Designing a nanobody against a TnsA endonuclease N-terminal domain from Bosea

This site poses a problem of mixed chemistry. Leucines and a methionine offer nonpolar surface, but they lie among charged side chains and exposed backbone groups, which are costly to bury without a partner. A binder has to cover the first while accommodating the rest, across helix, strand and loop.

The target is a TnsA endonuclease N-terminal domain-containing protein from Bosea: MASDREVIDLREQPPAVTWLDAEGTPRRHTFDFLATLRSGKKIAIAVKPMAVVKRTRFLETLGLIARHVPRSFADGVKLVTDENLPLDDVHNAVLLKHMRRTSNTEHDQLIKSLLAEHRRASIAQIVEASGLEGHAFQAIIRLVGSGAVSVVDNTRISYDAMIELAATSHTNEEVA

The starting nanobody is: EVQLVESGGGLVQAGGSLRLSCVASGITISGGVVAWYRQPPGNERDWVATIYNDRTLYADSVKGRFTVSRDNAKNTLYLQMNSLEPEDTATYYCWDTTNRIWGQGTLVTVSS

Structure prediction before any mutation:
Amino acid sequence: MASDREVIDLREQPPAVTWLDAEGTPRRHTFDFLATLRSGKKIAIAVKPMAVVKRTRFLETLGLIARHVPRSFADGVKLVTDENLPLDDVHNAVLLKHMRRTSNTEHDQLIKSLLAEHRRASIAQIVEASGLEGHAFQAIIRLVGSGAVSVVDNTRISYDAMIELAATSHTNEEVA
Amino acid sequence: EVQLVESGGGLVQAGGSLRLSCVASGITISGGVVAWYRQPPGNERDWVATIYNDRTLYADSVKGRFTVSRDNAKNTLYLQMNSLEPEDTATYYCWDTTNRIWGQGTLVTVSS
């Protein structure tokens, strides 16, 4: 049985929320993700590099945002930085977002050919078979983002994750 | 039941020290963004300090005098307050940003 904390939906760039700063001035904030848990709870997620968090004093700001965000929008607020290990779905979403701006048709075709031959393999096995090292990882993530490759059981993307070519009857929406 | 319970407040003379505790139950505060706020008599609730992992941030009025820390094994947030001044008189609250929960507060009175 899946746990009540399991993420069942992850929305990118949910609508901005209004909050009041310390002076009572209305401000707007857009979270990076809104996660819905199996329990029905919603968690708004801010993703920022720690350098930005320090420079902007975001720890104070996030506290104020969390005080004012309506319960109808989110039951909780979470900060994800380069210094912590985020939830699997958030981790995957961040990777997919970063790779969507990259392109290499030759690498992508090679990865597809290897998966056609192996049917199901770990990311590590495909990276090794390709000889492309980190470029293979990038290609795999691009193909997951486009829906051409699936992560088995939708697990955390890591070198141990199992992947396969997507079934023809299955459609993953591309992350824009 | 989810709650935050502050303790350690009391009457102290100027220049003195106090250590406040905030014990969480029904939730875990490790890995989250947790903070201390204070409400001086007749005033609004002001931010004091925040902790996230190993990172801390302080209001200018308390920097160098107050230290926020956390004991994850005890699920407890602390505020060490040194060199207390009458202006530090307030009800002190802990705030869990992740679960958006306030504690009930503990009163600190600093006499001159």

All structures and outcomes here come from computation, and no affinity has been measured. Residues are numbered sequentially along each chain, not by an antibody convention. Each step modifies the best design so far, called the template, and is judged against it.

1. Thr97→Tyr and Arg100→Glu, both in CDR3, are predicted to be severely damaging. In the template, Thr97 rests on target Leu62, while Arg100 hydrogen-bonds to the backbone of target Ala66, Val69 and Ala74. Glutamate cannot donate those bonds, but tyrosine also adds bulk, and with no reliable complex the two effects cannot be separated.

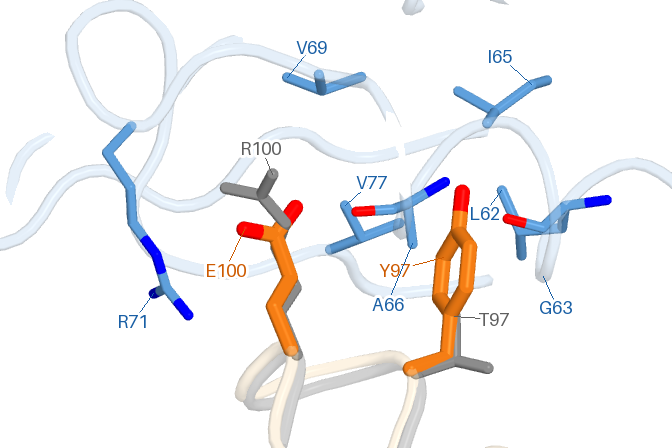
Arg100→Glu and Thr97→Tyr are overlaid on the template pose near target Leu62, Ala66 and Val69, with old side chains gray, new ones orange and target residues blue. Here and below, any dashes link polar atoms that lie close in one sampled model; the text goes by what most predictions agree on, which may be fewer bonds.

2. With Thr50→Asp and Leu57→Phe in CDR2 and Trp95→Phe in CDR3, the design underperforms badly in silico. The original side chains touch target Leu59, Arg57 and the Ala66–Arg67 pair, respectively. Placing a carboxylate against leucine is one plausible cost and shrinking the tryptophan another, although the variant has no dependable pose to check.

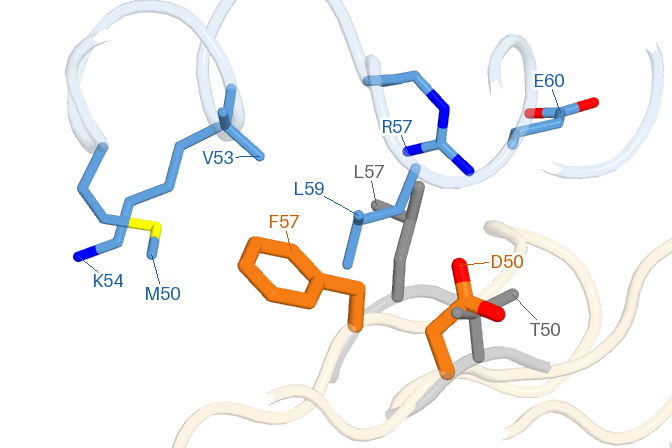
Leu57→Phe and Thr50→Asp are shown with target Met50, Arg57 and Leu59.

3. Leu57→Gln with Tyr58→Ser, in CDR2, outperforms the template in silico. Glutamine keeps the packing on target Arg57, extends it to Leu59, and hydrogen-bonds to the backbone of Val53, Phe58 and Leu59. Ser58 retains the main-chain bond to target Arg57, which also gains a salt bridge with binder Asp60, while binder Val33 loses contact with target Leu59. The added polar contacts may explain the gain, but neither substitution is tested alone. Both enter the template.

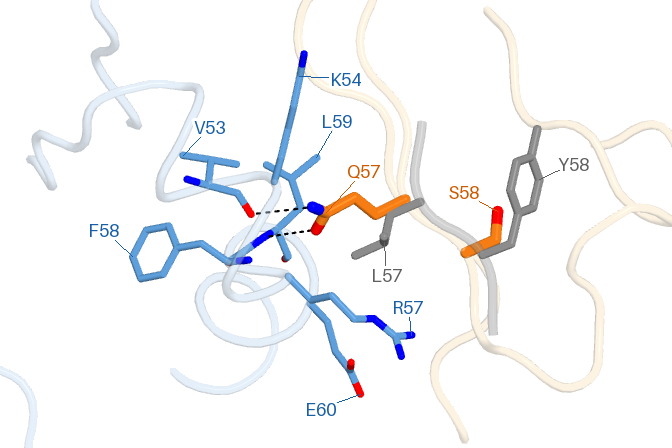
Leu57→Gln and Tyr58→Ser appear beside target Val53, Arg57, Phe58 and Leu59.

4. For Tyr52→Val and Ala59→Ser in CDR2, together with Arg100→Leu, the predicted effect is strongly negative. Binder Ala59 only grazes target Arg57, but Tyr52 covers target Leu59, Leu79 and Thr81 and hydrogen-bonds to Asn84 and the Leu79 backbone. Valine and leucine lack the polar groups of the residues they replace, so either could account for the absence of a credible complex.

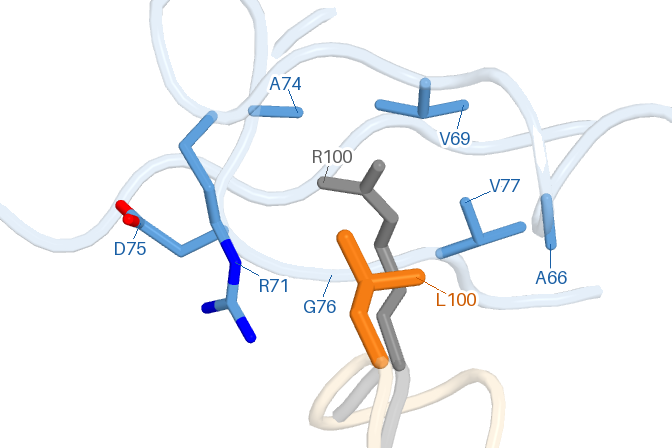
Arg100→Leu is shown among target Ala66, Val69, Arg71 and Ala74.

5. Thr97→Trp and Thr98→Phe, in CDR3, are predicted to be highly damaging. The template touches target Leu62 through Thr97 and pairs the backbone of Thr98 with that of target Val77. The variant docks differently, with Trp97 on target Thr25 and Pro26 and Phe98 lacking a stable partner. There may be too little room for both rings at the original site.

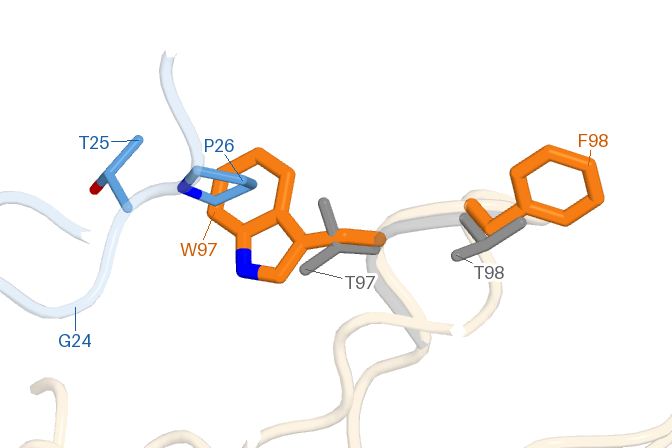
Thr97→Trp and Thr98→Phe are drawn near target Thr25 and Pro26, with the old binder overlaid on the variant's pose.

6. Arg100→Tyr, on its own, underperforms by a wide margin in silico. No convincing pose remains, and this time one substitution is responsible. Arginine's guanidinium can donate to several backbone carbonyls at once, here around target Ala66, Val69 and Ala74, which a tyrosine hydroxyl cannot match. That network apparently outweighs any repulsion from nearby target Arg71.

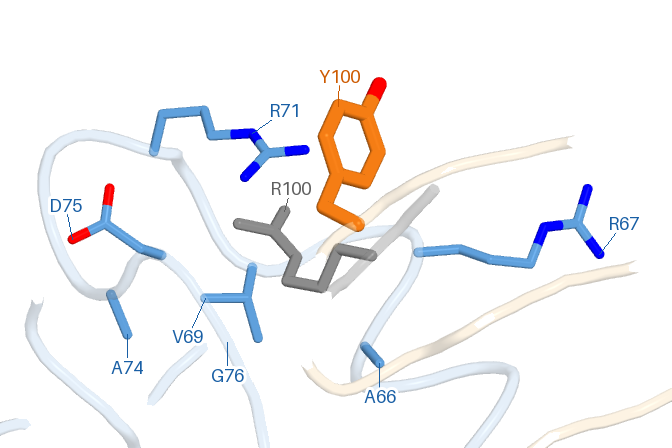
Arg100→Tyr is overlaid on the template pose by target Ala66, Val69, Arg71 and Ala74.

7. Val33→Arg in CDR1, combined with Asn53→Tyr and Arg55→Lys in CDR2, has a large negative predicted effect. In the template, Val33 lies against target Leu79, Asn53 brushes Asn84, and Arg55 forms a salt bridge with Glu83. Lysine preserves that charge, so the larger residues at 33 and 53 are tempting suspects, but there is no trustworthy complex to settle it.

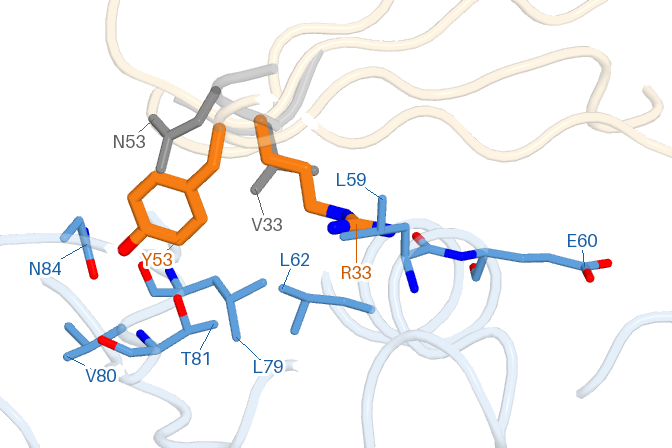
Val33→Arg and Asn53→Tyr are overlaid on the template pose near target Leu59, Leu79 and Asn84.

8. Tyr52→Ile underperforms the template in silico. Isoleucine still meets target Leu59 and Leu79, but gives up the contact with Thr81 and the hydrogen bonds to Asn84 and the Leu79 backbone. Added packing of binder Arg55 on target Glu83 does not compensate. Nonpolar bulk seems to do only part of tyrosine's job.

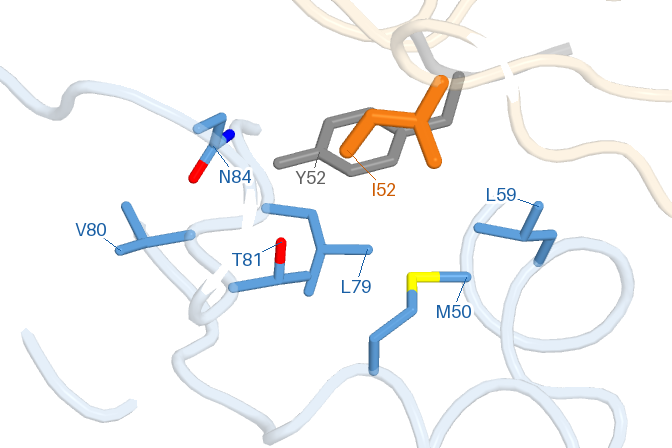
Tyr52→Ile is shown with target Leu59, Leu79, Thr81 and Asn84.

9. Thr50→His, Tyr52→Ser and Arg100→Lys together are predicted to be very damaging. Histidine brings a ring to where threonine met target Leu59, serine removes the aromatic surface at 52, and lysine keeps the charge at 100 without arginine's spread of donors. Any of these might explain why no pose is well defined.

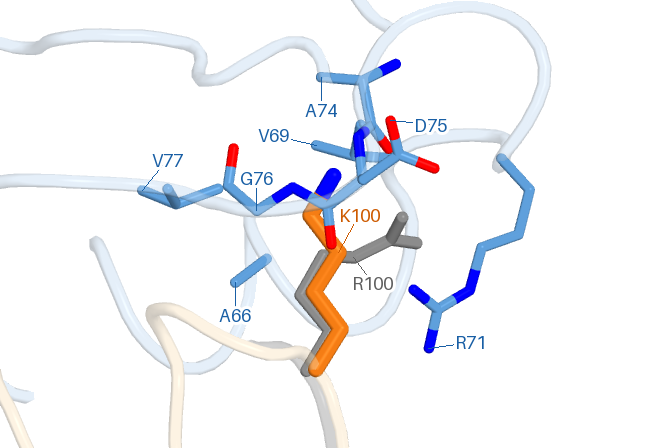
Arg100→Lys is overlaid on the template pose among target Ala66, Val69 and Ala74.

10. For Arg55→His, in CDR2, the predicted effect is positive. Arginine forms a salt bridge with target Glu83 but also sits close to the positive Lys54. Histidine keeps the packing on target Met50 and Lys54, and both touches and hydrogen-bonds to Glu83. Being mostly neutral, it probably relieves repulsion while still satisfying the acid. Binder Asn53 gains a hydrogen bond to target Glu83, and binder Tyr52 loses its bond to the Leu79 backbone. His55 joins the template.

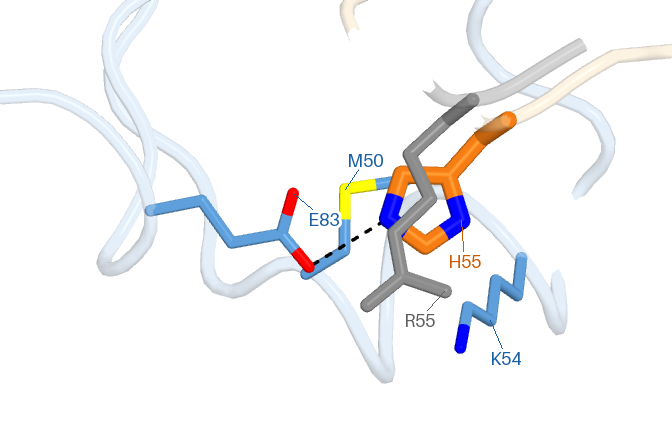
Arg55→His appears with target Met50, Lys54 and Glu83.

11. The combination of Thr50→Ser, Tyr52→Ser and Arg100→Pro underperforms drastically in silico, without a reliable pose. It trims the side chain facing target Leu59 and removes a tyrosine that now also covers Met50 and bonds to Thr81. Proline at 100 has neither side-chain donors nor a backbone NH. With both 52 and 100 altered, we learn little about position 50.

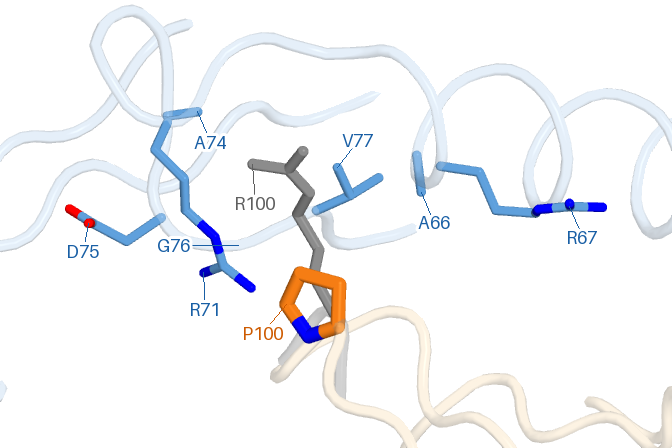
Arg100→Pro is overlaid on the template pose near target Ala66, Arg71 and Ala74.

12. Ser58→Thr with Ala59→Leu, in CDR2, is predicted to be tolerated, with no clear change. Thr58 keeps the main-chain bond to target Arg57, and the new leucine finds no lasting contact. Binder Gln57 gains a bond to the target Glu60 backbone, while target Arg57 loses binder Trp47 and Asp60, and target Asn84 loses its bond to Tyr52. The altered side chains seem peripheral, and the template is unchanged.

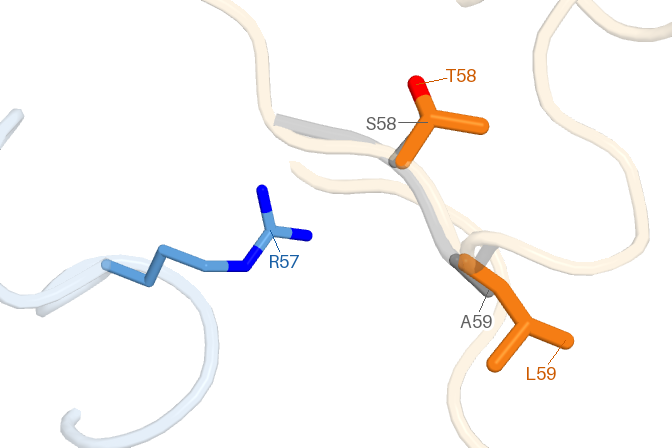
Ser58→Thr and Ala59→Leu are shown beside target Arg57.

13. Asn53→Leu, Gln57→Leu and Thr97→Val are together predicted to be advantageous. Leu53 packs against target Glu83 where asparagine hydrogen-bonded to it. Leu57, the starting residue restored, drops glutamine's backbone bonds but still covers target Arg57 and Leu59. Val97 contacts target Gly63 as well as Leu62. Target Arg57 loses its contacts with binder Trp47 and Asp60. Burying fewer polar groups may be the benefit, though no single substitution can be credited. All three enter the template.

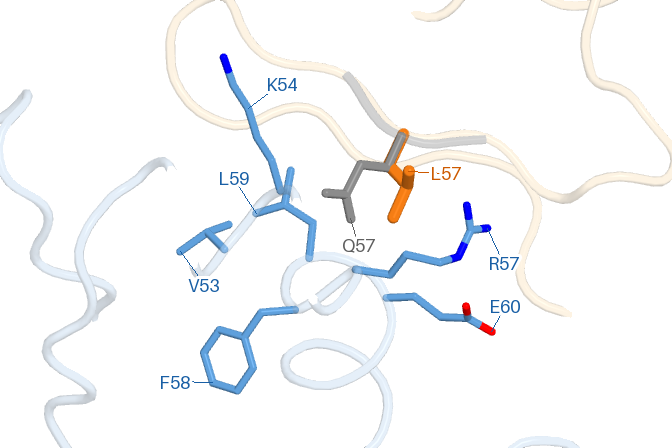
Gln57→Leu is shown with target Val53, Arg57, Phe58 and Leu59.

14. Tyr52→Ala with Trp95→Glu has a sharply negative predicted effect. Alanine cannot span the patch that tyrosine covers, and glutamate replaces an indole that lies on target Ala66 and Arg67 and hydrogen-bonds to the Gly63 backbone. One might imagine the acid pairing with Arg67, but no credible complex emerges. The share of each substitution is unresolved.

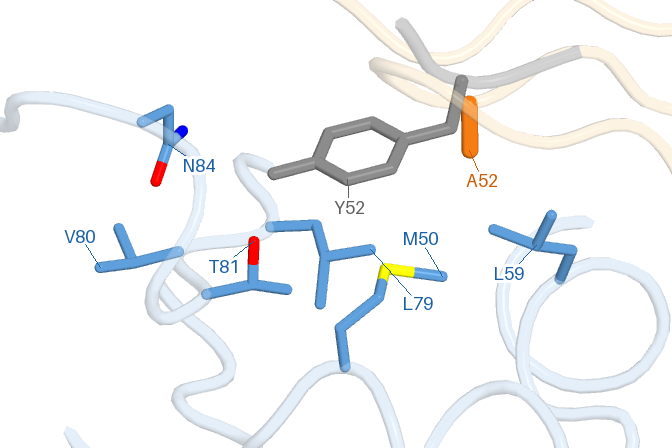
Tyr52→Ala is overlaid on the template pose by target Met50, Leu59, Leu79 and Thr81.

15. Val33→Glu is predicted to be tolerated, performing about as well as the template. Contact shifts from target Leu79 to Leu59 and Leu62, presumably through glutamate's methylenes. Binder Tyr52 exchanges its hydrogen bond to target Thr81 for one to the Leu79 backbone. The trades appear to balance, and Val33 stays.

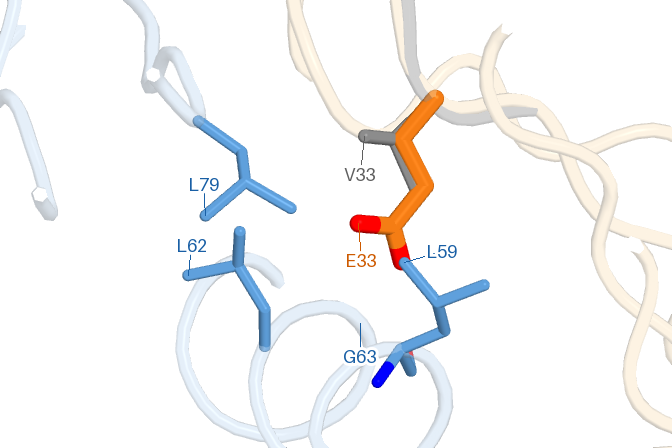
Val33→Glu appears among target Leu59, Leu62 and Leu79.

16. Leu57→Lys underperforms heavily in silico. The packing on target Arg57 and Leu59 disappears, the pose shifts, and binder Ser58 loses its main-chain bond to Arg57. Since neutral leucine and glutamine both fit here, a positive charge beside the target's arginine is the likely cause.

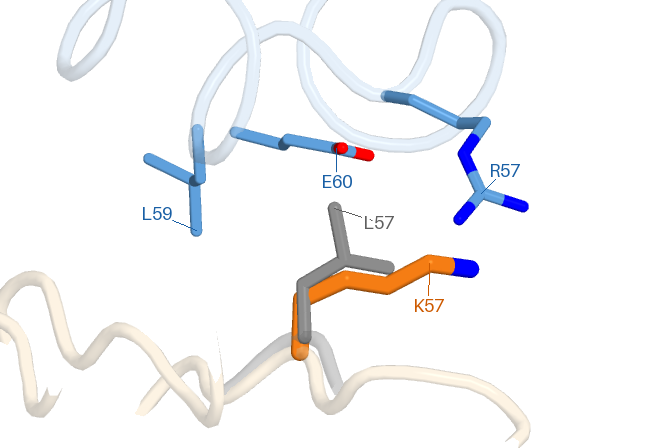
Leu57→Lys is shown with target Arg57, Leu59 and Glu60.

17. Tyr52→Arg is predicted to be severely damaging, leaving no dependable pose. Arginine has length and hydrogen-bond donors, but it would put a charge where the ring covers target Met50, Leu59 and Leu79. Together with the isoleucine result, this suggests that the position needs both a broad nonpolar face and a neutral polar tip.

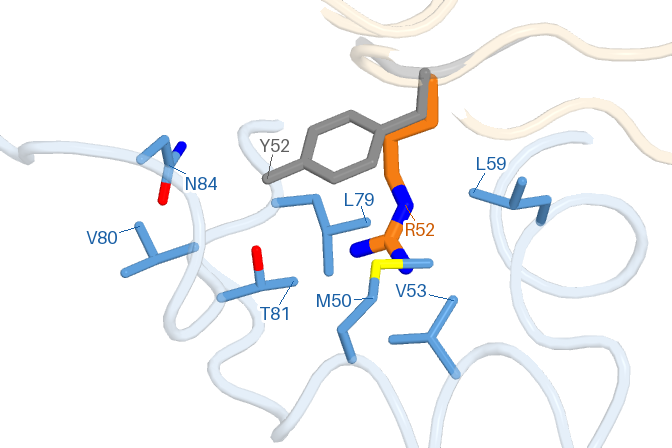
Tyr52→Arg is overlaid on the template pose near target Met50, Leu59, Leu79 and Asn84.

The best design is the template from step 13, which carries Asn53→Leu, Arg55→His, Tyr58→Ser and Thr97→Val relative to the start. It far outperforms the starting nanobody in silico, and its interface is modelled with confidence.

Its sequence is: EVQLVESGGGLVQAGGSLRLSCVASGITISGGVVAWYRQPPGNERDWVATIYLDHTLSADSVKGRFTVSRDNAKNTLYLQMNSLEPEDTATYYCWDVTNRIWGQGTLVTVSS

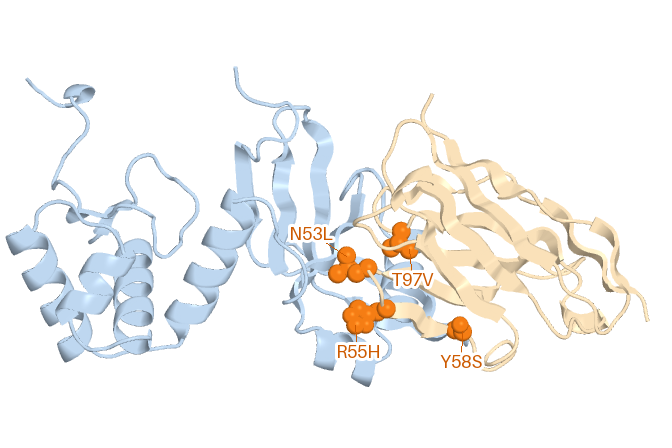
The whole final complex is shown with the target pale blue, the binder pale orange and the side chains that differ from the start as orange spheres.

The predictions favor a binder anchored by two side chains. Arg100 supplies donors to the target backbone at Ala66, Val69 and Ala74. Tyr52 lays its ring across target Met50, Leu59 and Leu79 and reaches Thr81 and Asn84 with its hydroxyl. Every design that replaces either one underperforms. Binder Trp95, Tyr37 and Trp102 pack around target Arg67, and the Thr98 backbone pairs with target Val77, although these contacts are never tested singly.

Around that core, the models prefer uncharged residues: histidine at binder position 55, between target Lys54 and Glu83, and leucine or glutamine at 57, against target Arg57 and Leu59. Leucine at 53 and valine at 97 are favored as part of a set with Leu57, while positions 33, 58 and 59 allow some variation. The predictions argue against positive charge at 52 or 57 and, on the weaker evidence of combined substitutions, against large rings at 97 and 98.